# Shaping a nanobody to a UPF0235 protein

Loops rich in glycine offer a binder few side chains to grip. This site, on the UPF0235 protein GX804_08975 from a Lentisphaerota bacterium, mixes such loops with helical stretches and sets acidic groups near hydrophobic ones, so a nanobody must accommodate backbone, charge and greasy surface at once. All structures and outcomes here are computed, and none comes from a binding measurement.

Target sequence: MSAVDYSKYIRASGDGVRIAVHVVPRASRTELCGTYGEDSLKVRLRAPPVDGKANKELARFISKTLGVASRDVQLVSGMLGRDKVVHVSGVSSDFAAAKLESVSK

Starting nanobody: QVQLQESGGGLVQAGGSLRLSCAASERTSSYVAMGWFRQGPGKEREFAAAIFWSSGSTYYADSVKGRFTISRDNDKNTVYLQMNSLKPDDTAVYYCAALNAVGGDTSEMEKNVAYWGQGTQVTVSS

Here is the predicted structure of the unmutated complex.
């Protein structure tokens, strides 16, 4: 049973949302794994942290989970670090929270 | 609960114009855009147009592009559909809708509706 309130990590922003994530690269599978600290959702990525591969895998995972096109997902901070903020266009914060909650491990 | 109130429907001759309005009772985190769907006699309801509250970016079905213009007044929580060069095939009930997502597959657009208006009849006579 999960008690995670995903709305704490998702902020309405323009025509969409911003999502705070902490990534763990080189995982055996890509998955949302609850929270990291007080600030972020924890996302494991099946990708190495080189040549933008982790960033691409994160964007792929978010776009698939929220049912948006790849172009609607943009990394807005944390290009080189593990603490990232992702902007997703065209979805409400309630919609994004519900979708992320449904796939959390 | 967000309530949507349409107005402006009616009877018009082919080639004429009508302007529909839809006022939302409030803005909430449950939707990002407002728009219009329509259902003609014996047809399935179809998407017509949408506009994002924040950016004002617009999206149109091919069947209305160039003839219909959607706009918004953020201060009044209201969207408008200006319908020009109306054809008998535009005869339909027009439903205002508040959308929790916009984009991707147009066949899925109705599934993104969080709130519906009651509908307003538009009849285009030949």
């Amino acid at each position: 049973m999960s008690a995670v309130d995903y709305s704490k990590y998702i902020r309405a922003s323009g025509d969409g949302v911003r999502i705070a994530v902490h990534v763990v690269p080189r995982a055996s599978r890509t998955e949302l794994c609850g929270t990291y600290g007080e600030d972020s959702l924890k996302v494991r990525l099946r990708a190495p942290p080189v040549d933008g591969k982790a960033n691409k895998e994160l964007a792929r995972f978010i776009s698939k989970t929220l049912g948006v096109a790849s172009r609607d997902v943009q990394l807005v901070s944390g290009m080189l670090g593990r603490d990232k903020v992702v902007h997703v266009s065209g979805v409400s914060s309630d919609f994004a929270a519900a979708k992320l909650e449904s796939v959390s491990k | 609960q967000v309530q949507l109130q349409e107005s402006g429907g009616g009877l018009v001759q082919a080639g004429g114009s009508l302007r529909l309005s839809c006022a939302a009772s409030e803005r909430t985190s449950s939707y990002v855009a407002m728009g219009w769907f329509r259902q003609g006699p014996g047809k399935e309801r179809e998407f017509a147009a949408a506009i994002f509250w924040s950016s004002g970016s617009t999206y149109y079905a091919d069947s209305v592009k160039g003839r219909f213009t959607i706009s918004r007044d953020n201060d009044k929580n209201t969207v408008y559909l200006q319908m020009n060069s109306l054809k008998p095939d535009d005869t339909a009930v027009y439903y205002c809708a508040a959308l929790n997502a916009v984009g991707g597959d147009t066949s899925e657009m109705e599934k993104n509706v969080a709130y519906w208006g009651q509908g307003t009849q538009v009849t285009v006579s030949s």

Numbering is sequential along each chain. At the start, the nanobody's CDR1 loop meets target Val91, Ser92 and Asp94; CDR2 meets Gly14, Asp15 and Gly90; and CDR3 meets Gly90, Val91, Ser92 and Phe95. Every swap is in the nanobody, and each variant is built from and compared with the best design so far.

## 1. Ala101Arg

What does Ala101Arg do in CDR3? Predicted binding is improved. Like alanine, arginine lies against target Val91 and Phe95, but it also hydrogen-bonds to the backbone of Gly67. Its long stem and polar tip seem to suit both surfaces. Arg101 is carried forward.

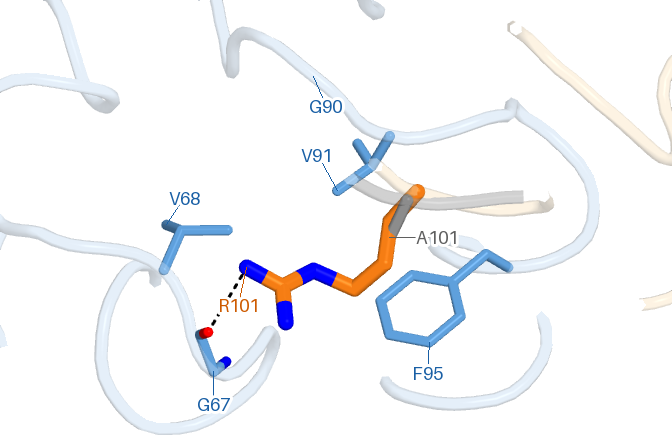
Ala101Arg near Gly67, Val91 and Phe95, with the old side chain gray, the new one orange and target residues blue. In every panel, a dashed line is a polar contact in that particular model; only those that persist from model to model count as bonds in the text.

## 2. Arg101Gly

How does Arg101Gly fare? It is predicted to be very harmful, and the complex cannot be modelled reliably. Glycine has no side chain to reach target Gly67, Val91 or Phe95, and may also loosen CDR3.

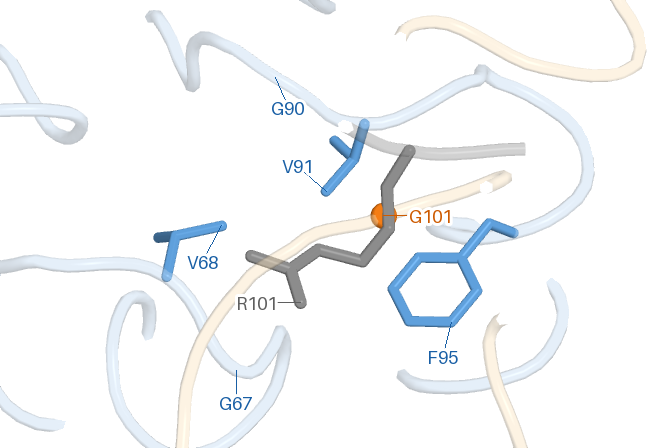
Arg101Gly beside target Gly67, Val91 and Phe95.

## 3. Phe52Gln

What follows from Phe52Gln in CDR2? Predicted binding is greatly reduced, with no dependable binding arrangement. The phenylalanine ring rests against target Asp15 and Gly90, and a flexible, polar glutamine probably replaces that flat surface poorly.

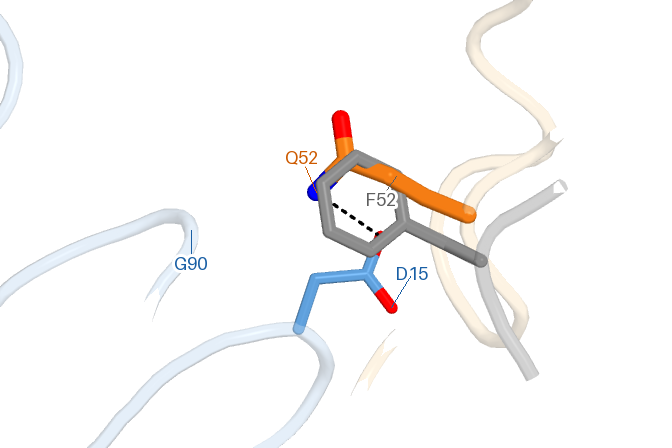
Phe52Gln with target Asp15 and Gly90.

## 4. Ser29Gln and Arg101Asp

What happens when Ser29Gln in CDR1 accompanies Arg101Asp? The pair is predicted to be very harmful, leaving the nanobody's placement uncertain. Ser29 had hydrogen-bonded to target Ser92 and Asp94, while a short, acidic aspartate seems ill suited to arginine's place against Val91 and Phe95. Either swap could be responsible.

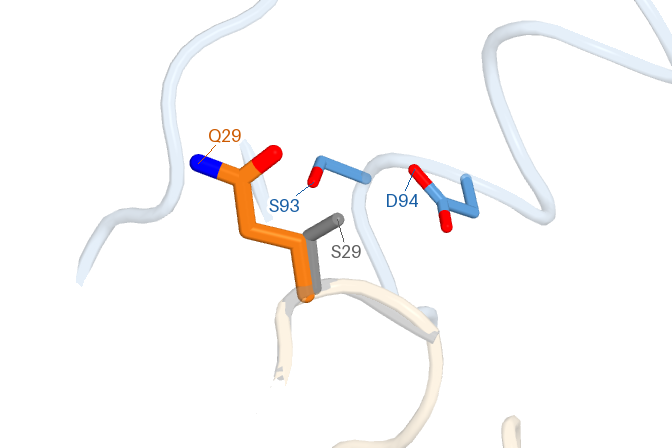
Ser29Gln near target Ser93 and Asp94, with the variant laid onto the earlier design's pose.

## 5. Arg101Ser

What is the effect of Arg101Ser? Predicted binding is reduced. Serine still touches target Phe95 and hydrogen-bonds to the Gly90 backbone, but loses Gly67 and Val91. The nearer bond apparently cannot make up for arginine's reach.

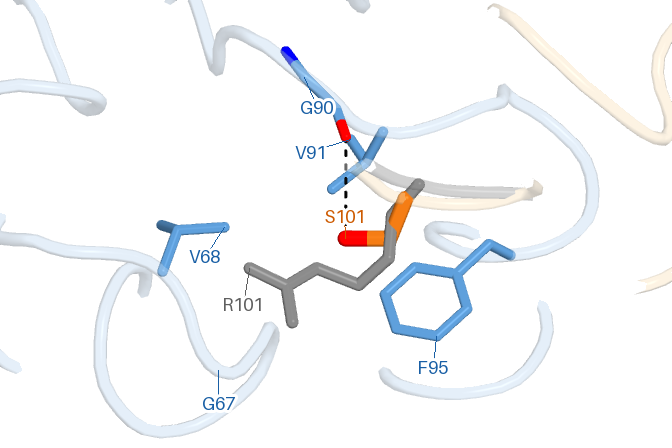
Arg101Ser among target Gly67, Gly90, Val91 and Phe95.

## 6. Ser30Tyr

How does CDR1 respond to Ser30Tyr? Predicted binding is sharply reduced, and no trustworthy complex emerges. Ser30 only grazes target Ser92 and Asp94, so lost contacts explain little; the bulky ring may disturb the loop's fit.

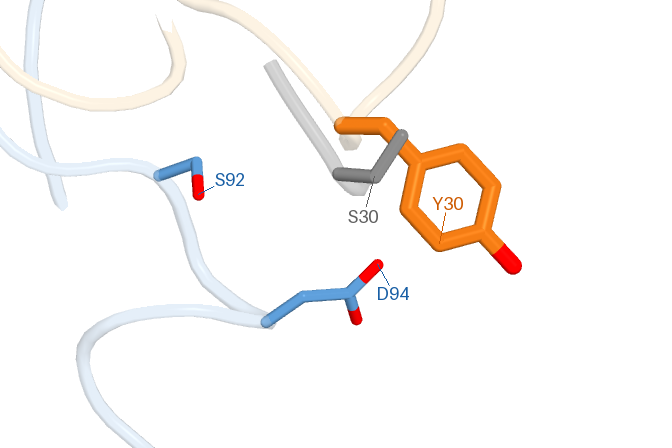
Ser30Tyr beside target Ser92 and Asp94.

## 7. Asn100Ser and Asn112Asp

What do Asn100Ser and Asn112Asp do together in CDR3? Predicted binding is greatly improved. Position 100 keeps its backbone-to-backbone bond with target Ser92 and its contact with Phe95, though it sheds other hydrogen bonding to Ser92. Asp112 brushes Phe95, whereas asparagine had no steady contact, and nanobody Ser30 gains a backbone hydrogen bond to Ser92. These small shifts hardly explain the gain, and neither swap can be credited alone. Both are carried forward.

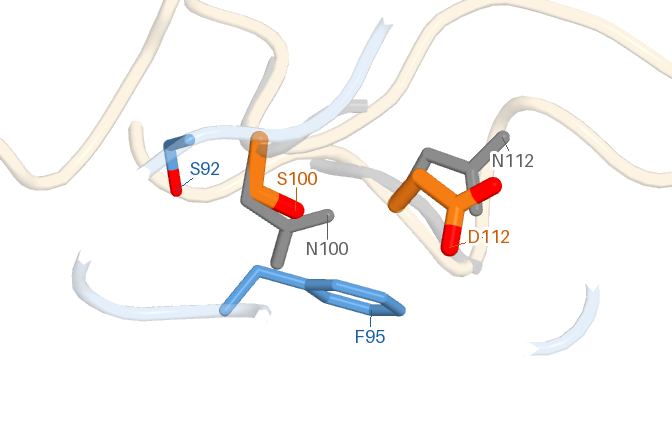
Asn100Ser and Asn112Asp with target Ser92 and Phe95.

## 8. Ser55Glu

What comes of Ser55Glu in CDR2? It is predicted to be harmful. Serine hydrogen-bonds to target Asp15 through both backbone and side chain, but glutamate keeps only the backbone bond, its carboxylate being a poor partner for another acid. A new backbone bond from nanobody Ser54 to Asp15 apparently does not compensate.

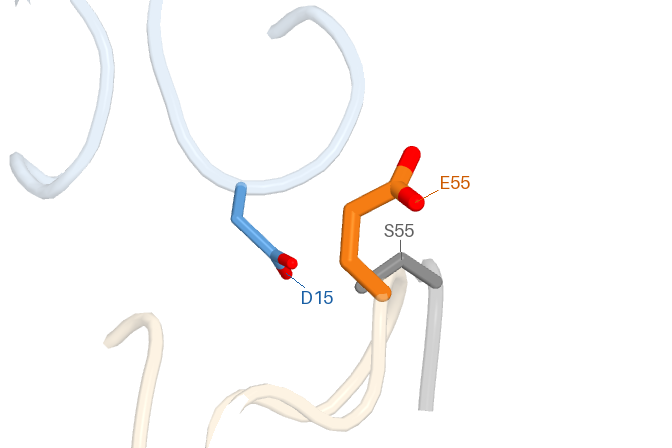
Ser55Glu next to target Asp15.

## 9. Phe52Arg and Ser100Val

How do Phe52Arg and Ser100Val fare as a pair? Predicted binding is greatly reduced, and the model finds no convincing fit. Arginine removes the ring against target Asp15 and Gly90, while branched valine might strain the backbone that meets Ser92. Their effects cannot be separated.

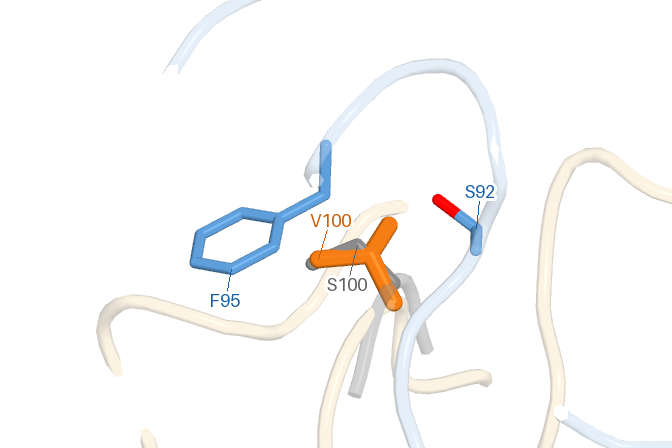
Ser100Val near target Ser92 and Phe95.

## 10. Ser100Pro

What does Ser100Pro bring? It is predicted to be helpful. Proline retains the Phe95 contact and the backbone bond with target Ser92, which its carbonyl can accept, and nanobody Asp112 now settles against Phe95. The rigid ring may hold CDR3 in a suitable shape. Pro100 is carried forward.

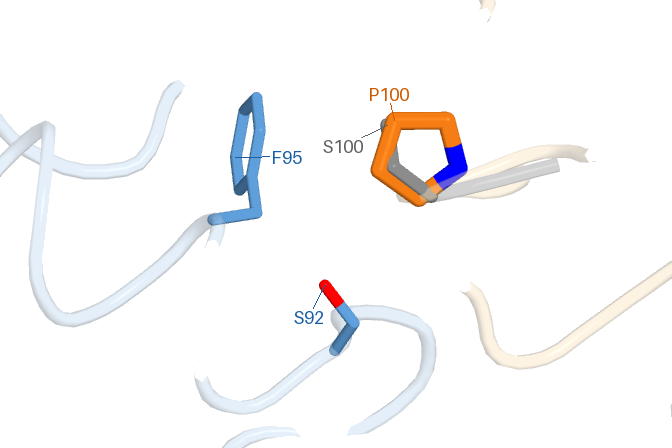
Ser100Pro with target Ser92 and Phe95.

## 11. Ser54Leu

What happens with Ser54Leu in CDR2? Predicted binding is reduced. Both side chains touch target Gly14, and nanobody Arg101 even gains contact with Gly67, so the contacts do not explain the loss. Leucine may find too little hydrophobic surface here.

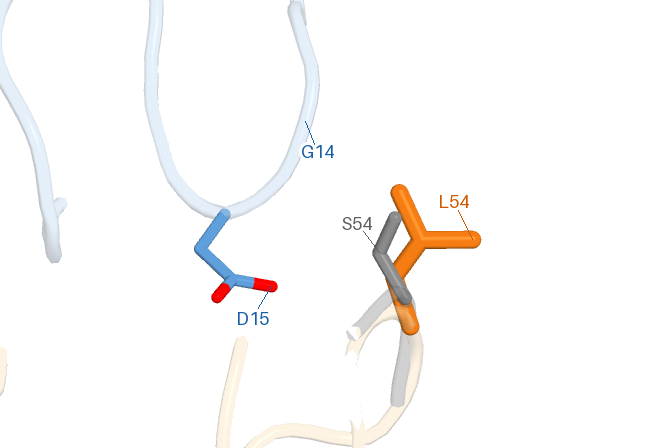
Ser54Leu beside target Gly14 and Asp15.

## 12. Arg101Ala

What does Arg101Ala do in this altered CDR3? The swap is predicted to be harmful. Alanine touches target Phe95 but gives up Val91 and the Gly67 hydrogen bond, suggesting that arginine's length still matters beside Pro100.

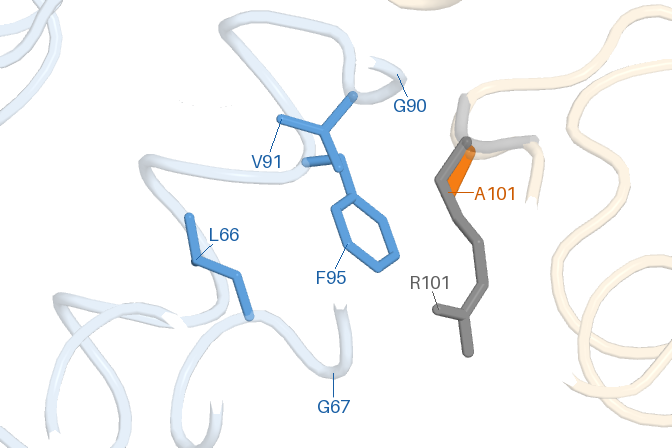
Arg101Ala near target Gly67, Val91 and Phe95.

## 13. Phe52Tyr and Arg101Asn

What results from Phe52Tyr with Arg101Asn? Predicted binding is much reduced. Tyrosine preserves the ring's contacts with target Asp15 and Gly90, whereas asparagine keeps Phe95 but loses Gly67 and Val91. Nanobody Val32 and Ser54 gain contacts with Asp15. The losses point toward position 101, but tyrosine's added hydroxyl is not tested alone.

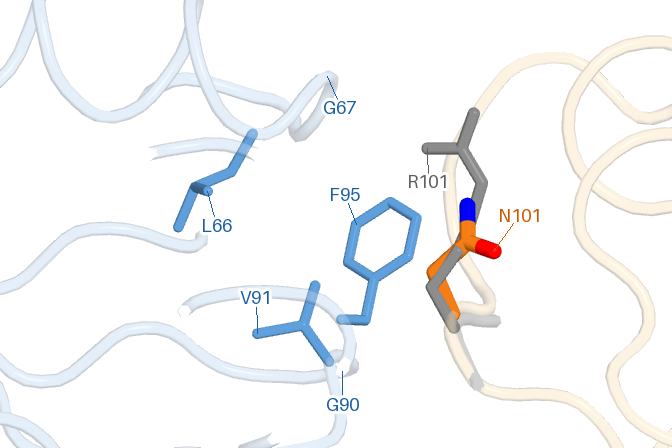
Arg101Asn among target Gly67, Val91 and Phe95.

## 14. Ser29Leu and Ser30Tyr

How does CDR1 take Ser29Leu with Ser30Tyr? Together they are predicted to be very harmful. Leu29 keeps its backbone bond to target Ser92 but loses the hydrogen bonds to Asp94. Tyr30 leans on Asp94 in place of serine's backbone bonds to Ser92 and Asp94. Bulk seems to disrupt this polar network, though each swap's share is unknown.

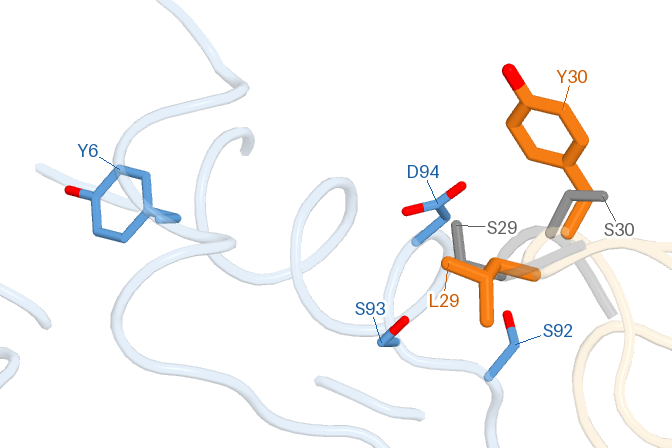
Ser29Leu and Ser30Tyr with target Tyr6, Ser92, Ser93 and Asp94.

## 15. Ser55Tyr

What is the outcome of Ser55Tyr? Predicted binding is reduced. Tyrosine lies against target Gly14 and Asp15 and keeps the backbone bond, but serine's side-chain bond to Asp15 disappears. Although nanobody Ser54 picks up hydrogen bonds to Asp15, a short donor at position 55 seems preferable.

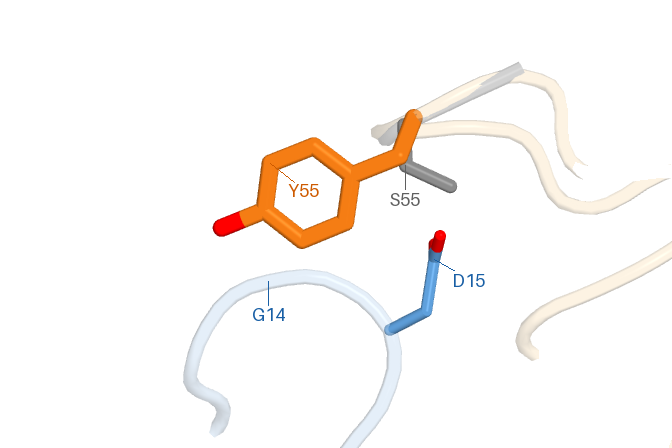
Ser55Tyr beside target Gly14 and Asp15.

## 16. Tyr31Lys

What does Tyr31Lys do in CDR1? It is predicted to be very harmful, with no reliable model of the complex. Tyr31 only skims target Ser92, so its contacts give no explanation; the ring may instead support the nanobody's own loop.

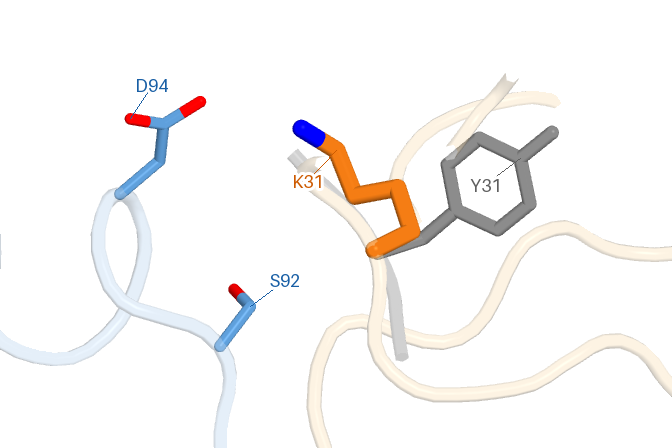
Tyr31Lys near target Ser92 and Asp94.

## 17. Phe52Ile

How does Phe52Ile fare? Predicted binding is greatly reduced. Isoleucine touches target Asp15 but not Gly90. Contacts shift elsewhere too: some form, but nanobody Ser29 and Ser55 lose backbone bonds to target Asp94 and Asp15, respectively. Hydrophobicity alone seems insufficient, and the flat ring may help seat the whole nanobody.

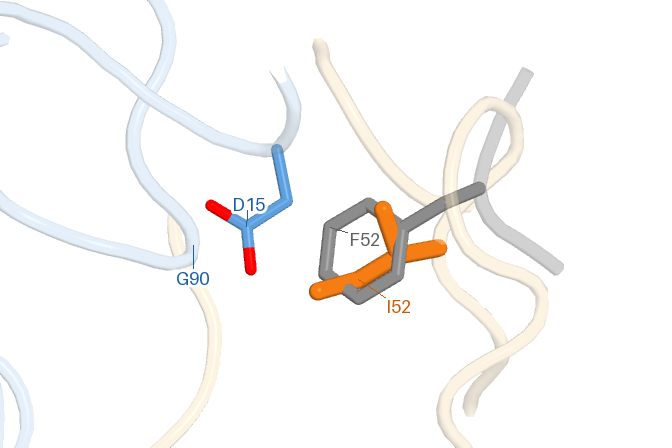
Phe52Ile with target Asp15 and Gly90.

## 18. Ser55Asp

What follows from Ser55Asp? The swap is predicted to be very harmful. The backbone bond to target Asp15 survives, but the hydroxyl's bond gives way to a negative charge close to that acid. Repulsion probably outweighs the contacts that nanobody Val32 and Ser54 gain with Asp15.

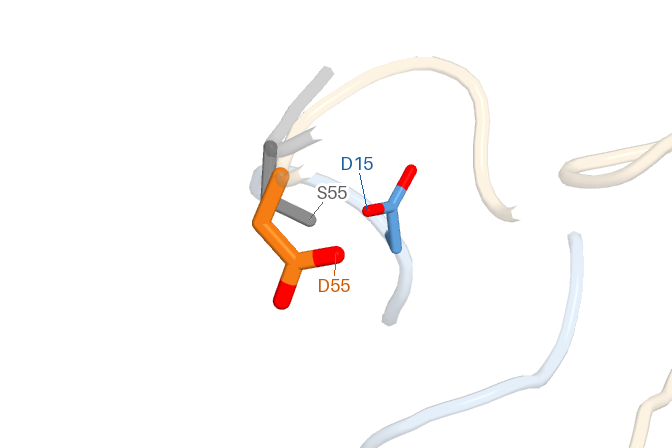
Ser55Asp next to target Asp15.

## 19. Arg101Trp

What is the effect of Arg101Trp? Predicted binding is sharply reduced. Tryptophan touches target Phe95 but loses Gly67 and Val91. Despite some new contacts elsewhere, nanobody Val102 loses its backbone bond with Gly90, Asp112 leaves Phe95, and Ser29 loses its bond to Ser92. The broad ring seems to displace its neighbors.

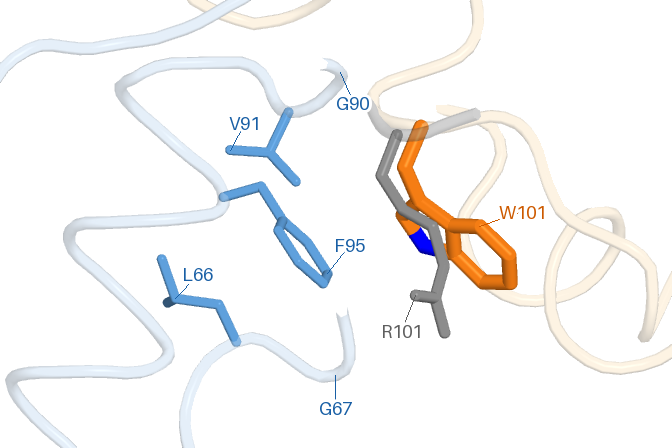
Arg101Trp among target Gly67, Gly90, Val91 and Phe95.

## What this target wants from a binder

The best design overall comes from variant 10 and differs from the start by Asn100Pro, Ala101Arg and Asn112Asp. Its interface is modelled with confidence, and its predicted binding is greatly improved over the start.

Final nanobody: QVQLQESGGGLVQAGGSLRLSCAASERTSSYVAMGWFRQGPGKEREFAAAIFWSSGSTYYADSVKGRFTISRDNDKNTVYLQMNSLKPDDTAVYYCAALPRVGGDTSEMEKDVAYWGQGTQVTVSS

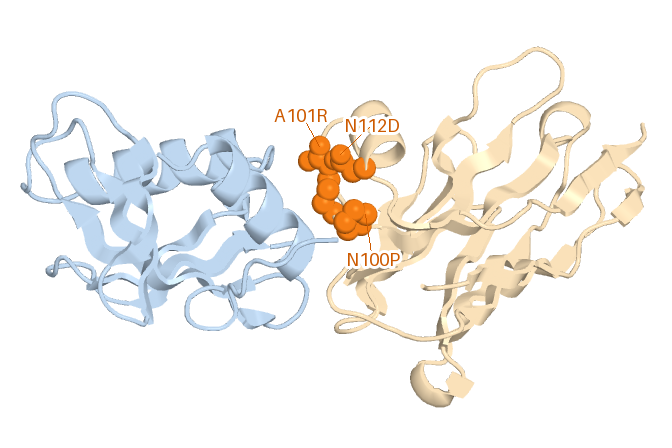
The final complex, with the target pale blue, the nanobody pale orange and the side chains that differ from the start as orange spheres.

In CDR3, the predictions favor a long, slender arginine at 101, spanning target Val91 and Phe95 to reach the Gly67 backbone. On either side, nanobody Pro100 and Val102 pair with the backbones of target Ser92 and Gly90, with rigid proline preferred to serine at 100. Nanobody Asp112 adjoins target Phe95, though its separate contribution is unknown.

In CDR2, they favor a flat phenylalanine at 52 against target Asp15 and Gly90, serine at 54 beside Gly14, and a small hydroxyl donor at 55 for Asp15. In CDR1, they favor keeping Tyr31 and the serines at 29 and 30, which hydrogen-bond to target Ser92 and Asp94, although position 29 is never changed alone.

The predictions argue against short or broad side chains at nanobody position 101, loss of the ring at 52 or 31, bulk at 30, 54 or 55, and an acid at 55 facing the target's Asp15.